# A nanobody against a metal-binding protein from Caldisphaera

The target is a metal-binding protein from Caldisphaera, or possibly one domain of it: MSKESIEKIVFPEIHAVTYKPKSECEFFSVIEKEGSYYAKCKFLDSMITKSKISKCEKDYKTCPYRKLGLKTLENQ

The starting nanobody, numbered sequentially rather than by an antibody scheme: EVQLVESGGGLVQTGDSLRLSCAASGSAVNKYTLAWFRQAPGKQRELVARVTAYGATTYADFAKVRFTISRDTAKQTVYLQMSSLRPEDTAVYYCAVEEDFYRYWGQGTQVTVSS

Computed backbone of the complex, before any changes:
Amino acid sequence: MSKESIEKIVFPEIHAVTYKPKSECEFFSVIEKEGSYYAKCKFLDSMITKSKISKCEKDYKTCPYRKLGLKTLENQ
Amino acid sequence: EVQLVESGGGLVQTGDSLRLSCAASGSAVNKYTLAWFRQAPGKQRELVARVTAYGATTYADFAKVRFTISRDTAKQTVYLQMSSLRPEDTAVYYCAVEEDFYRYWGQGTQVTVSS
Repeated sequence: MSKESIEKIVFPEIHAVTYKPKSECEFFSVIEKEGSYYAKCKFLDSMITKSKISKCEKDYKTCPYRKLGLKTLENQ
Repeated sequence: EVQLVESGGGLVQTGDSLRLSCAASGSAVNKYTLAWFRQAPGKQRELVARVTAYGATTYADFAKVRFTISRDTAKQTVYLQMSSLRPEDTAVYYCAVEEDFYRYWGQGTQVTVSS
């Protein structure tokens, strides 16, 4: 593939952490790459920035995207 | 490997509507996030609309009222319905698929809106 057909969308300085984050949110997941961890919201299909990971760890019950995602699973 | 083929571009008049299609190989529409971006001459490529496998949508501010992204999983196709087109919407429109760390682009389809 040419360079014009591929774009990097995740940046370690913004997204990577050195600890493995955990959350009870049903849409929270973690990817390990090259010794770092990346938290991901599966509903939005995007990596969570470092500054917002703790919100998913501690305050997930108030997340509007979790509420929408749970509705999506109900309708399956 | 996911393949993306855009279609539906063309020359239209201000105020017209146009629907773009992005055919995706395999079951990509069920598995991955698909998006429309656009790039006007001399400008950076910018998000128009994005839809995740869960159906979550994101729109750029300019697109929120006039454009709609949708999926047809049976046809493995993602659409961009564009309404009330303006000369400022003239651009190459790209379909893209996102896989964790990377976004992969289609070849693009030209939309030209004349005044």

Every structure and every change in binding described here is predicted, not measured.

## 1. Lys31 to Ile

Binding with the binder's Lys31 swapped to Ile is predicted to hold. Neither side chain at this CDR1 position makes steady contact with the target, which probably explains why trading a charge for a hydrocarbon matters so little. The starting sequence remains the working design.

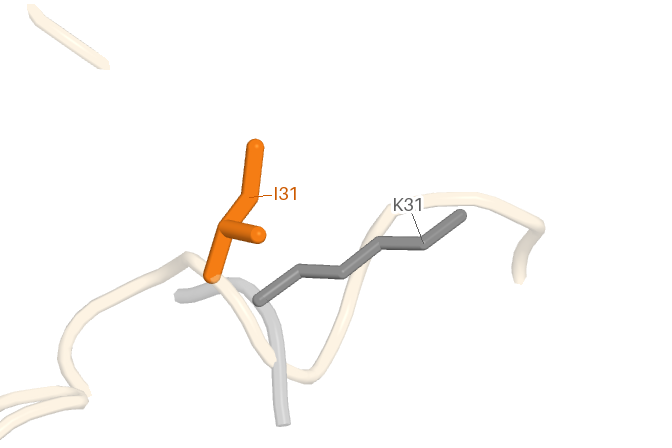
Lys31 to Ile, with the old side chain gray and the new one orange; target residues, blue in the close-ups, are too distant to appear here. In every panel, a dashed line is a polar contact in that particular model; a bond that most other predictions lack is treated as absent in the text.

## 2. Thr52 to Arg

If Thr52 to Arg is applied to the binder's CDR2, predicted binding goes down. Threonine hydrogen-bonds to the backbone of target Phe43 and rests against Leu44 and Asp45. Arginine keeps only the Leu44 contact, and binder Thr33, Arg50 and Ala56 also lose interactions. The site appears to suit a short polar side chain, so Thr52 stays.

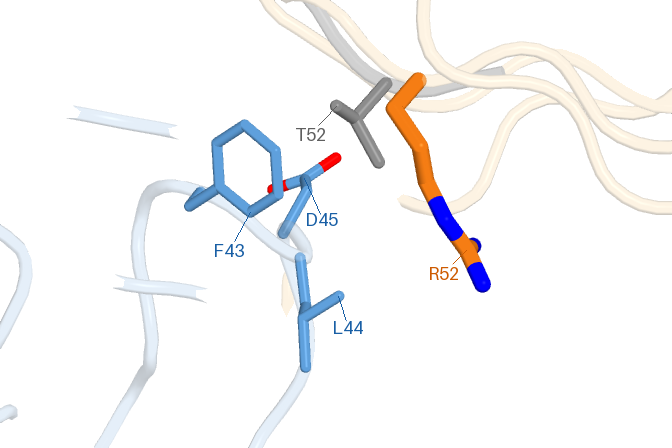
Thr52 to Arg beside target Phe43, Leu44 and Asp45.

## 3. Glu98 to Tyr

If Glu98 to Tyr is introduced in CDR3, the computed verdict is impairment. Both side chains lie against target Ile9, so the contacts do not explain the loss. The working design keeps Glu98.

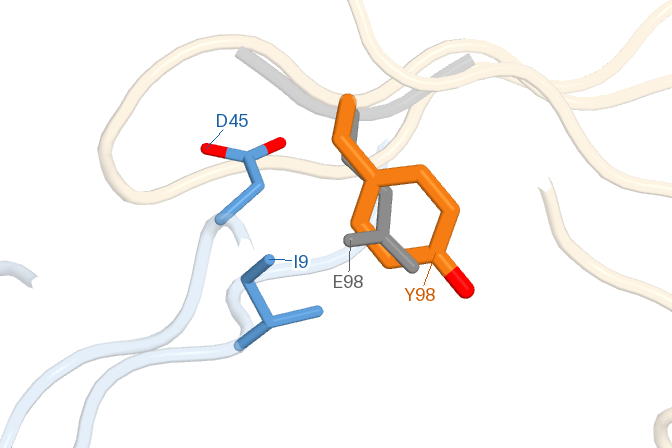
Glu98 to Tyr near target Ile9 and Asp45.

## 4. Asp100 to Trp

Against the working design, the candidate with Asp100 to Trp is predicted to be weaker. This CDR3 aspartate touches target Ile31 and forms a salt bridge with Lys40. Tryptophan spreads over target Ser29, Val30, Ile31, Tyr38, Lys40 and Met47, but cannot pair with the lysine's charge. The broader contact apparently fails to repay the lost salt bridge, and Asp100 stays.

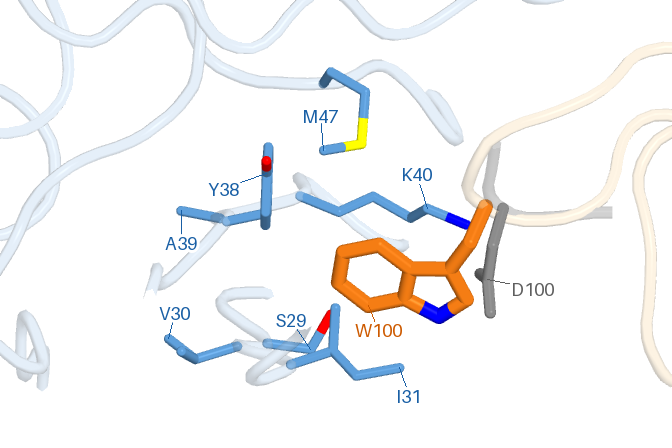
Asp100 to Trp among target residues including Ile31, Tyr38, Lys40 and Met47.

## 5. Arg103 to Lys

After Arg103 to Lys in CDR3, the modelled interface is plausibly less stable. Both residues make a backbone-to-backbone hydrogen bond with target Glu7 and touch Ile9, but only arginine forms a salt bridge with Glu7. Positive charge alone seems insufficient, perhaps because arginine's longer reach and flat guanidinium group meet the carboxylate better. Arg103 is retained.

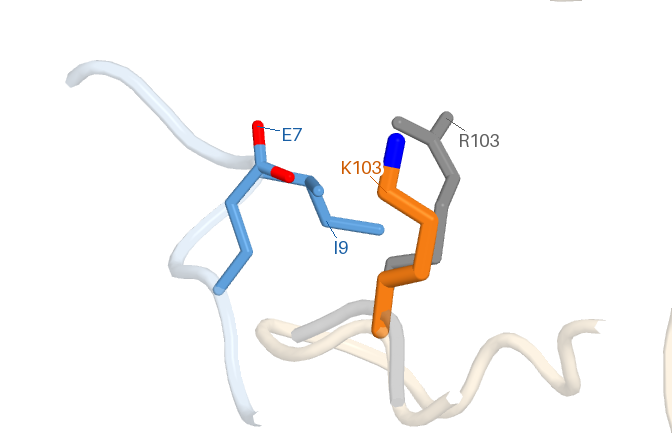
Arg103 to Lys with target Glu7 and Ile9.

## 6. Arg50 to Lys

Binding with Arg50 swapped to Lys is predicted to worsen. From CDR2, arginine hydrogen-bonds to the backbone of target Leu44 and Asp45, a role suited to its spread of donor groups. Lysine finds no steady contact. A new hydrogen bond from binder Trp105 to target Glu7 evidently does not compensate, and the swap is dropped.

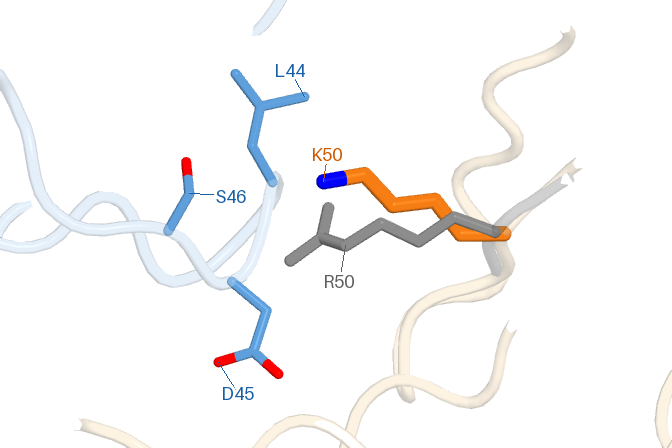
Arg50 to Lys near target Leu44, Asp45 and Ser46.

## 7. Ala56 to Phe

If Ala56 to Phe is applied to CDR2, predicted binding goes up. Alanine reaches only target Phe43, whereas the phenyl ring also meets Leu44 and Tyr65. It probably covers a hydrophobic patch that a methyl group leaves largely exposed, and it does so without giving up a polar interaction. This candidate becomes the working design.

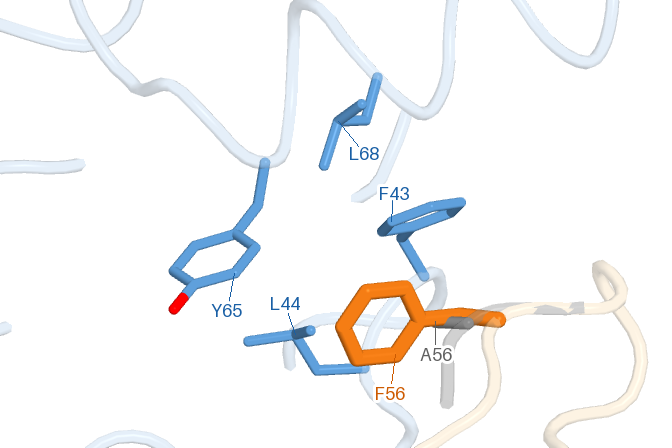
Ala56 to Phe with target Phe43, Leu44, Tyr65 and Leu68.

## 8. Leu34 to Met and Phe56 to Ile

If Leu34 to Met and Phe56 to Ile are introduced together, the computed verdict is impairment. Binder position 34, in CDR1, has no steady target contact in either form. Ile56 keeps target Phe43 but lets go of Leu44 and Tyr65, and binder Thr52 loses its hydrogen bond to the Phe43 backbone. The contacts point toward position 56, although this pair cannot separate the swaps. Neither is kept.

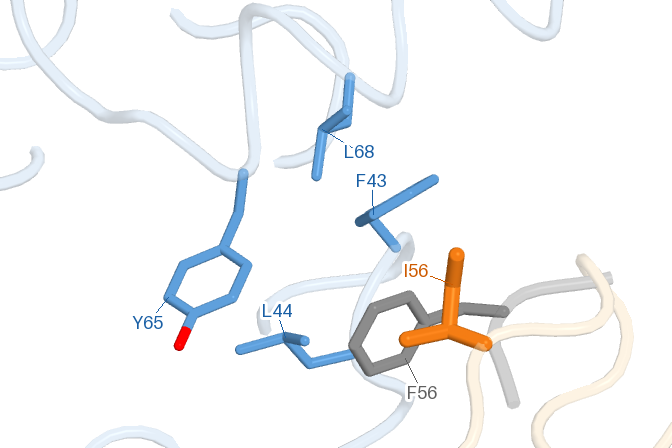
Phe56 to Ile with target Phe43, Leu44, Tyr65 and Leu68.

## 9. Arg103 to Ser

Compared with the working design, Arg103 to Ser gives weaker predicted binding. The salt bridge to target Glu7 disappears, and backbone pairing slips by a residue: binder position 103 moves from Glu7 to Ile6, and binder Phe101 from Ile9 to Lys8. Other bonds form, including a salt bridge from binder Arg50 to target Asp45, without making up the loss. As with lysine, the missing link to Glu7's charge is a likely cause. Arg103 stays.

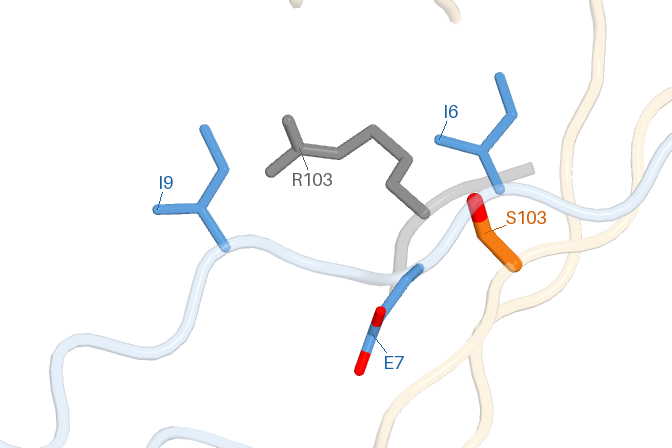
Arg103 to Ser alongside target Ile6, Glu7 and Ile9.

## 10. Thr33 to Ala

After Thr33 to Ala in CDR1, the modelled interface is plausibly more stable. Alanine gives up threonine's side-chain hydrogen bond to target Asp45, but still touches that residue and bonds to it through the backbone. Elsewhere, binder Asp100 gains target Met47, Trp105 bonds to Glu7, and Tyr54 loses Leu73.

Binder Glu98 also no longer sits close to the like charge of Asp45. That relief may help, though it also occurs in candidate 8, which is predicted to be weaker. The smaller side chain may simply let the loops settle better. Ala33 joins the working design.

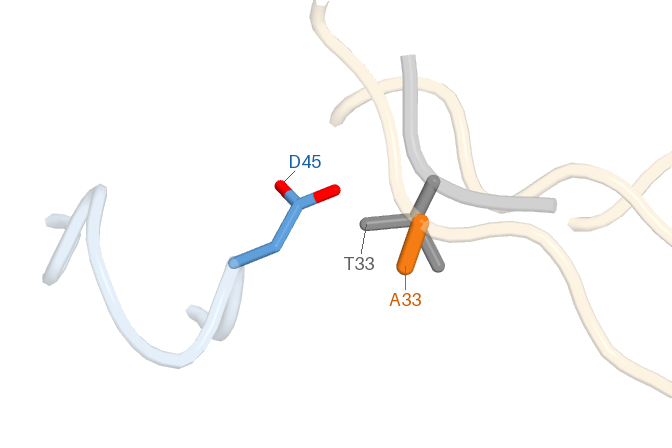
Thr33 to Ala next to target Asp45.

## 11. Tyr32 to Phe and Glu98 to Asp

Binding with both Tyr32 to Phe and Glu98 to Asp is predicted to worsen sharply. In the working design, Tyr32 of CDR1 only grazes target Lys40 and Asp45, while Glu98 rests on Ile9. The swaps merely remove a hydroxyl and shorten an acid, yet the candidate cannot be placed reliably on the target. There are thus no trustworthy new contacts to explain the loss or assign it to either swap, and both are discarded.

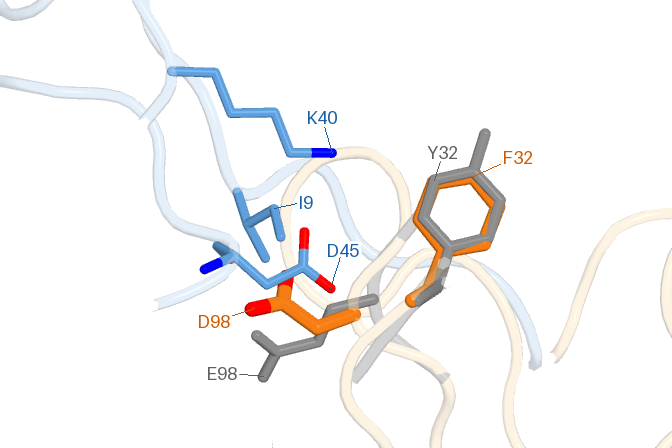
Tyr32 to Phe and Glu98 to Asp, laid onto the earlier design's pose near target Ile9, Lys40 and Asp45.

## 12. Arg50 to Gly and Tyr104 to Glu

If Arg50 to Gly and Tyr104 to Glu are applied to the binder, predicted binding goes down steeply, and the position of the nanobody becomes uncertain. Glycine has no side chain to bond with the backbone of target Leu44 and Asp45. In CDR3, glutamate puts a charge where a ring lay against target Ile6. Either could be costly, and neither is carried forward.

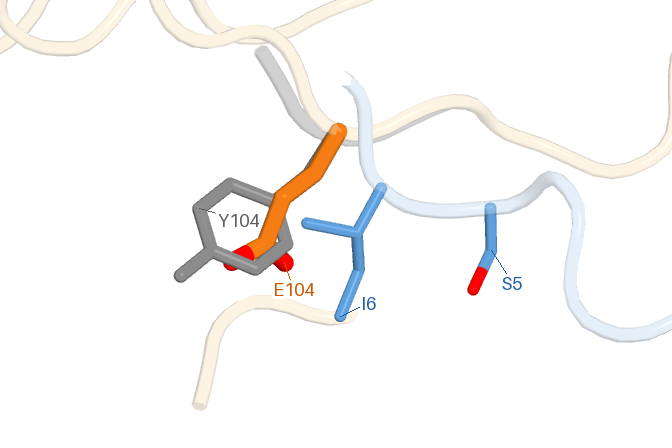
Tyr104 to Glu, laid onto the earlier design's pose near target Ser5 and Ile6.

## 13. Arg50 to Ile

If Arg50 to Ile is introduced, the computed verdict is severe impairment. Isoleucine's side chain cannot donate hydrogen bonds to the backbone of target Leu44 and Asp45, and it makes no steady contact. Binder Glu98 also loses target Ile9, and Trp105 its hydrogen bond to Glu7. Together with the lysine result, this suggests that Arg50 anchors the interface, and it stays.

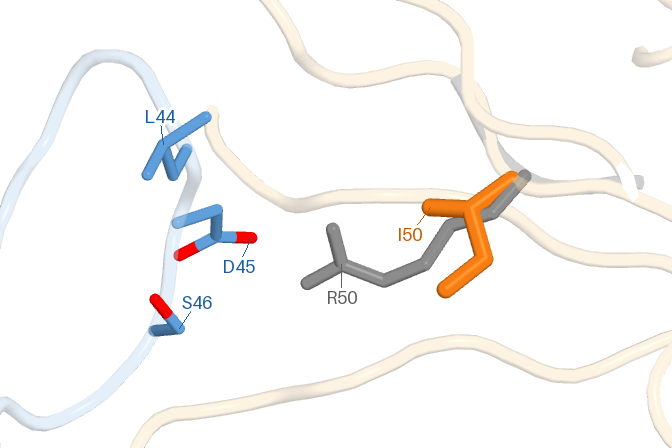
Arg50 to Ile near target Leu44, Asp45 and Ser46.

## 14. Phe56 to Ile

Against the working design, Phe56 to Ile on its own is predicted to be weaker. Isoleucine again touches target Phe43 but misses Leu44 and Tyr65, and binder Thr52 again loses its hydrogen bond. Binder Ala33 parts from target Asp45, while the backbone of binder Ala53 bonds to it instead. This swap suffices for a loss without Met34, suggesting that the patch needs a ring's reach as well as hydrophobicity. Phe56 remains.

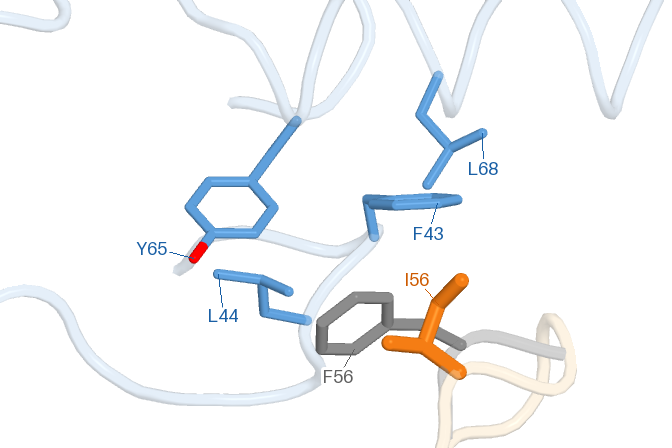
Phe56 to Ile beside target Phe43, Leu44, Tyr65 and Leu68.

## 15. Lys31 to Ile and Tyr32 to Asn

After Lys31 to Ile and Tyr32 to Asn, the modelled interface is plausibly more stable. Both CDR1 positions only brush target Asp45, before and after, and position 32 loses its faint contact with Lys40. The gains appear in CDR2: binder Ala53 makes a backbone hydrogen bond to target Asp45, Tyr54 regains Leu73, and Phe56 reaches Leu68. Binder Ala33 no longer presses against Asp45.

The effect therefore seems indirect. Ile31 alone was neutral in the starting design, which hints at Asn32 or the combination, but Asn32 is never tested alone. Both swaps enter the working design.

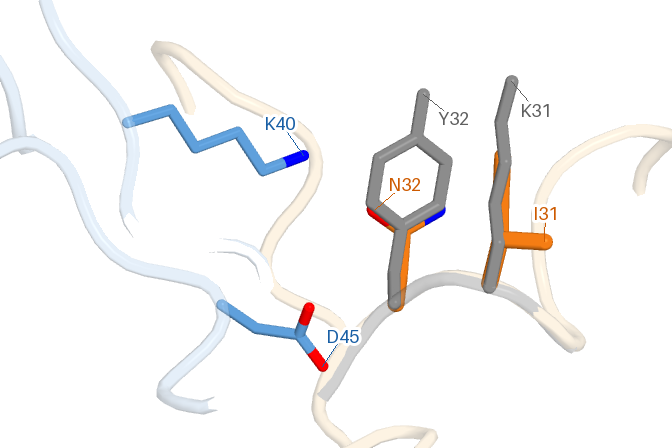
Lys31 to Ile and Tyr32 to Asn near target Lys40 and Asp45.

## 16. Tyr102 to Phe

Binding with Tyr102 swapped to Phe is predicted to worsen. Either CDR3 ring lies against target Ile6 and Lys8, so local contacts do not reveal the hydroxyl's role. Farther away, binder Ala33 regains its packing against target Asp45, but Ala53 loses its bond to Asp45 and Tyr54 loses Leu73. A small shift of the whole binder may be responsible. Tyr102 is kept.

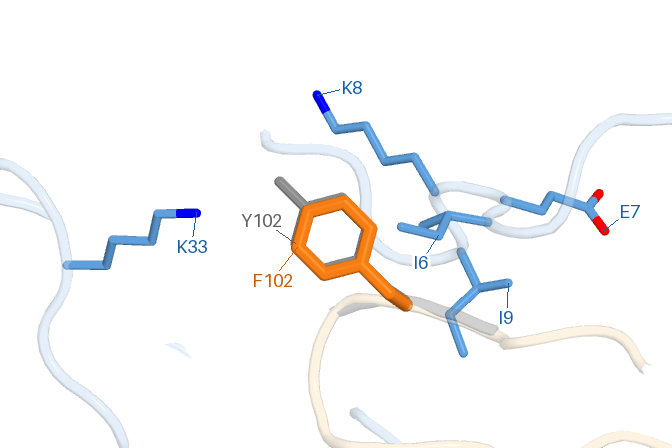
Tyr102 to Phe among target Ile6, Glu7, Lys8, Ile9 and Lys33.

## What the target wants from a binder

The best design is candidate 15, which carries Ile31, Asn32, Ala33 and Phe56. Its interface is modelled with confidence, and it is predicted to bind far better than the start.

Its sequence: EVQLVESGGGLVQTGDSLRLSCAASGSAVNINALAWFRQAPGKQRELVARVTAYGFTTYADFAKVRFTISRDTAKQTVYLQMSSLRPEDTAVYYCAVEEDFYRYWGQGTQVTVSS

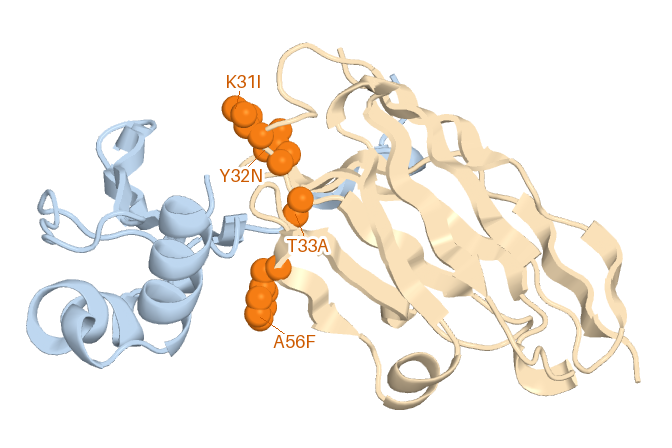
The final complex, with the target pale blue, the binder pale orange and the side chains that differ from the start as orange spheres.

The predictions favor a binder that holds two regions of the target. Along target Ser5 to Ile9, binder Phe101, Arg103 and framework Trp105 pair backbone to backbone, while the rings of Tyr102 and Tyr104 cover Ile6. Phe101 also lies among target Val10, Ile31, Lys33 and Tyr38. Here the binder fares best with arginine at 103 for target Glu7, aspartate at 100 for target Lys40, glutamate at 98 and tyrosine at 102.

Around target Phe43 to Asp45, the predictions favor binder Arg50 and a compact Thr52 bonding to the target's backbone. Beside them, aromatic rings suit the hydrophobic surface: binder Tyr54 meets target Phe27, Phe43 and Leu73, and Phe56 spans Phe43, Leu44, Tyr65 and Leu68. In CDR1, alanine is preferred to threonine at 33, and Ile31 with Asn32 helps as a pair.

The changes to avoid are replacing binder Arg50 or Arg103, even with lysine, putting a long side chain at 52, trading the salt bridge at 100 for bulk, and giving up the ring at 56.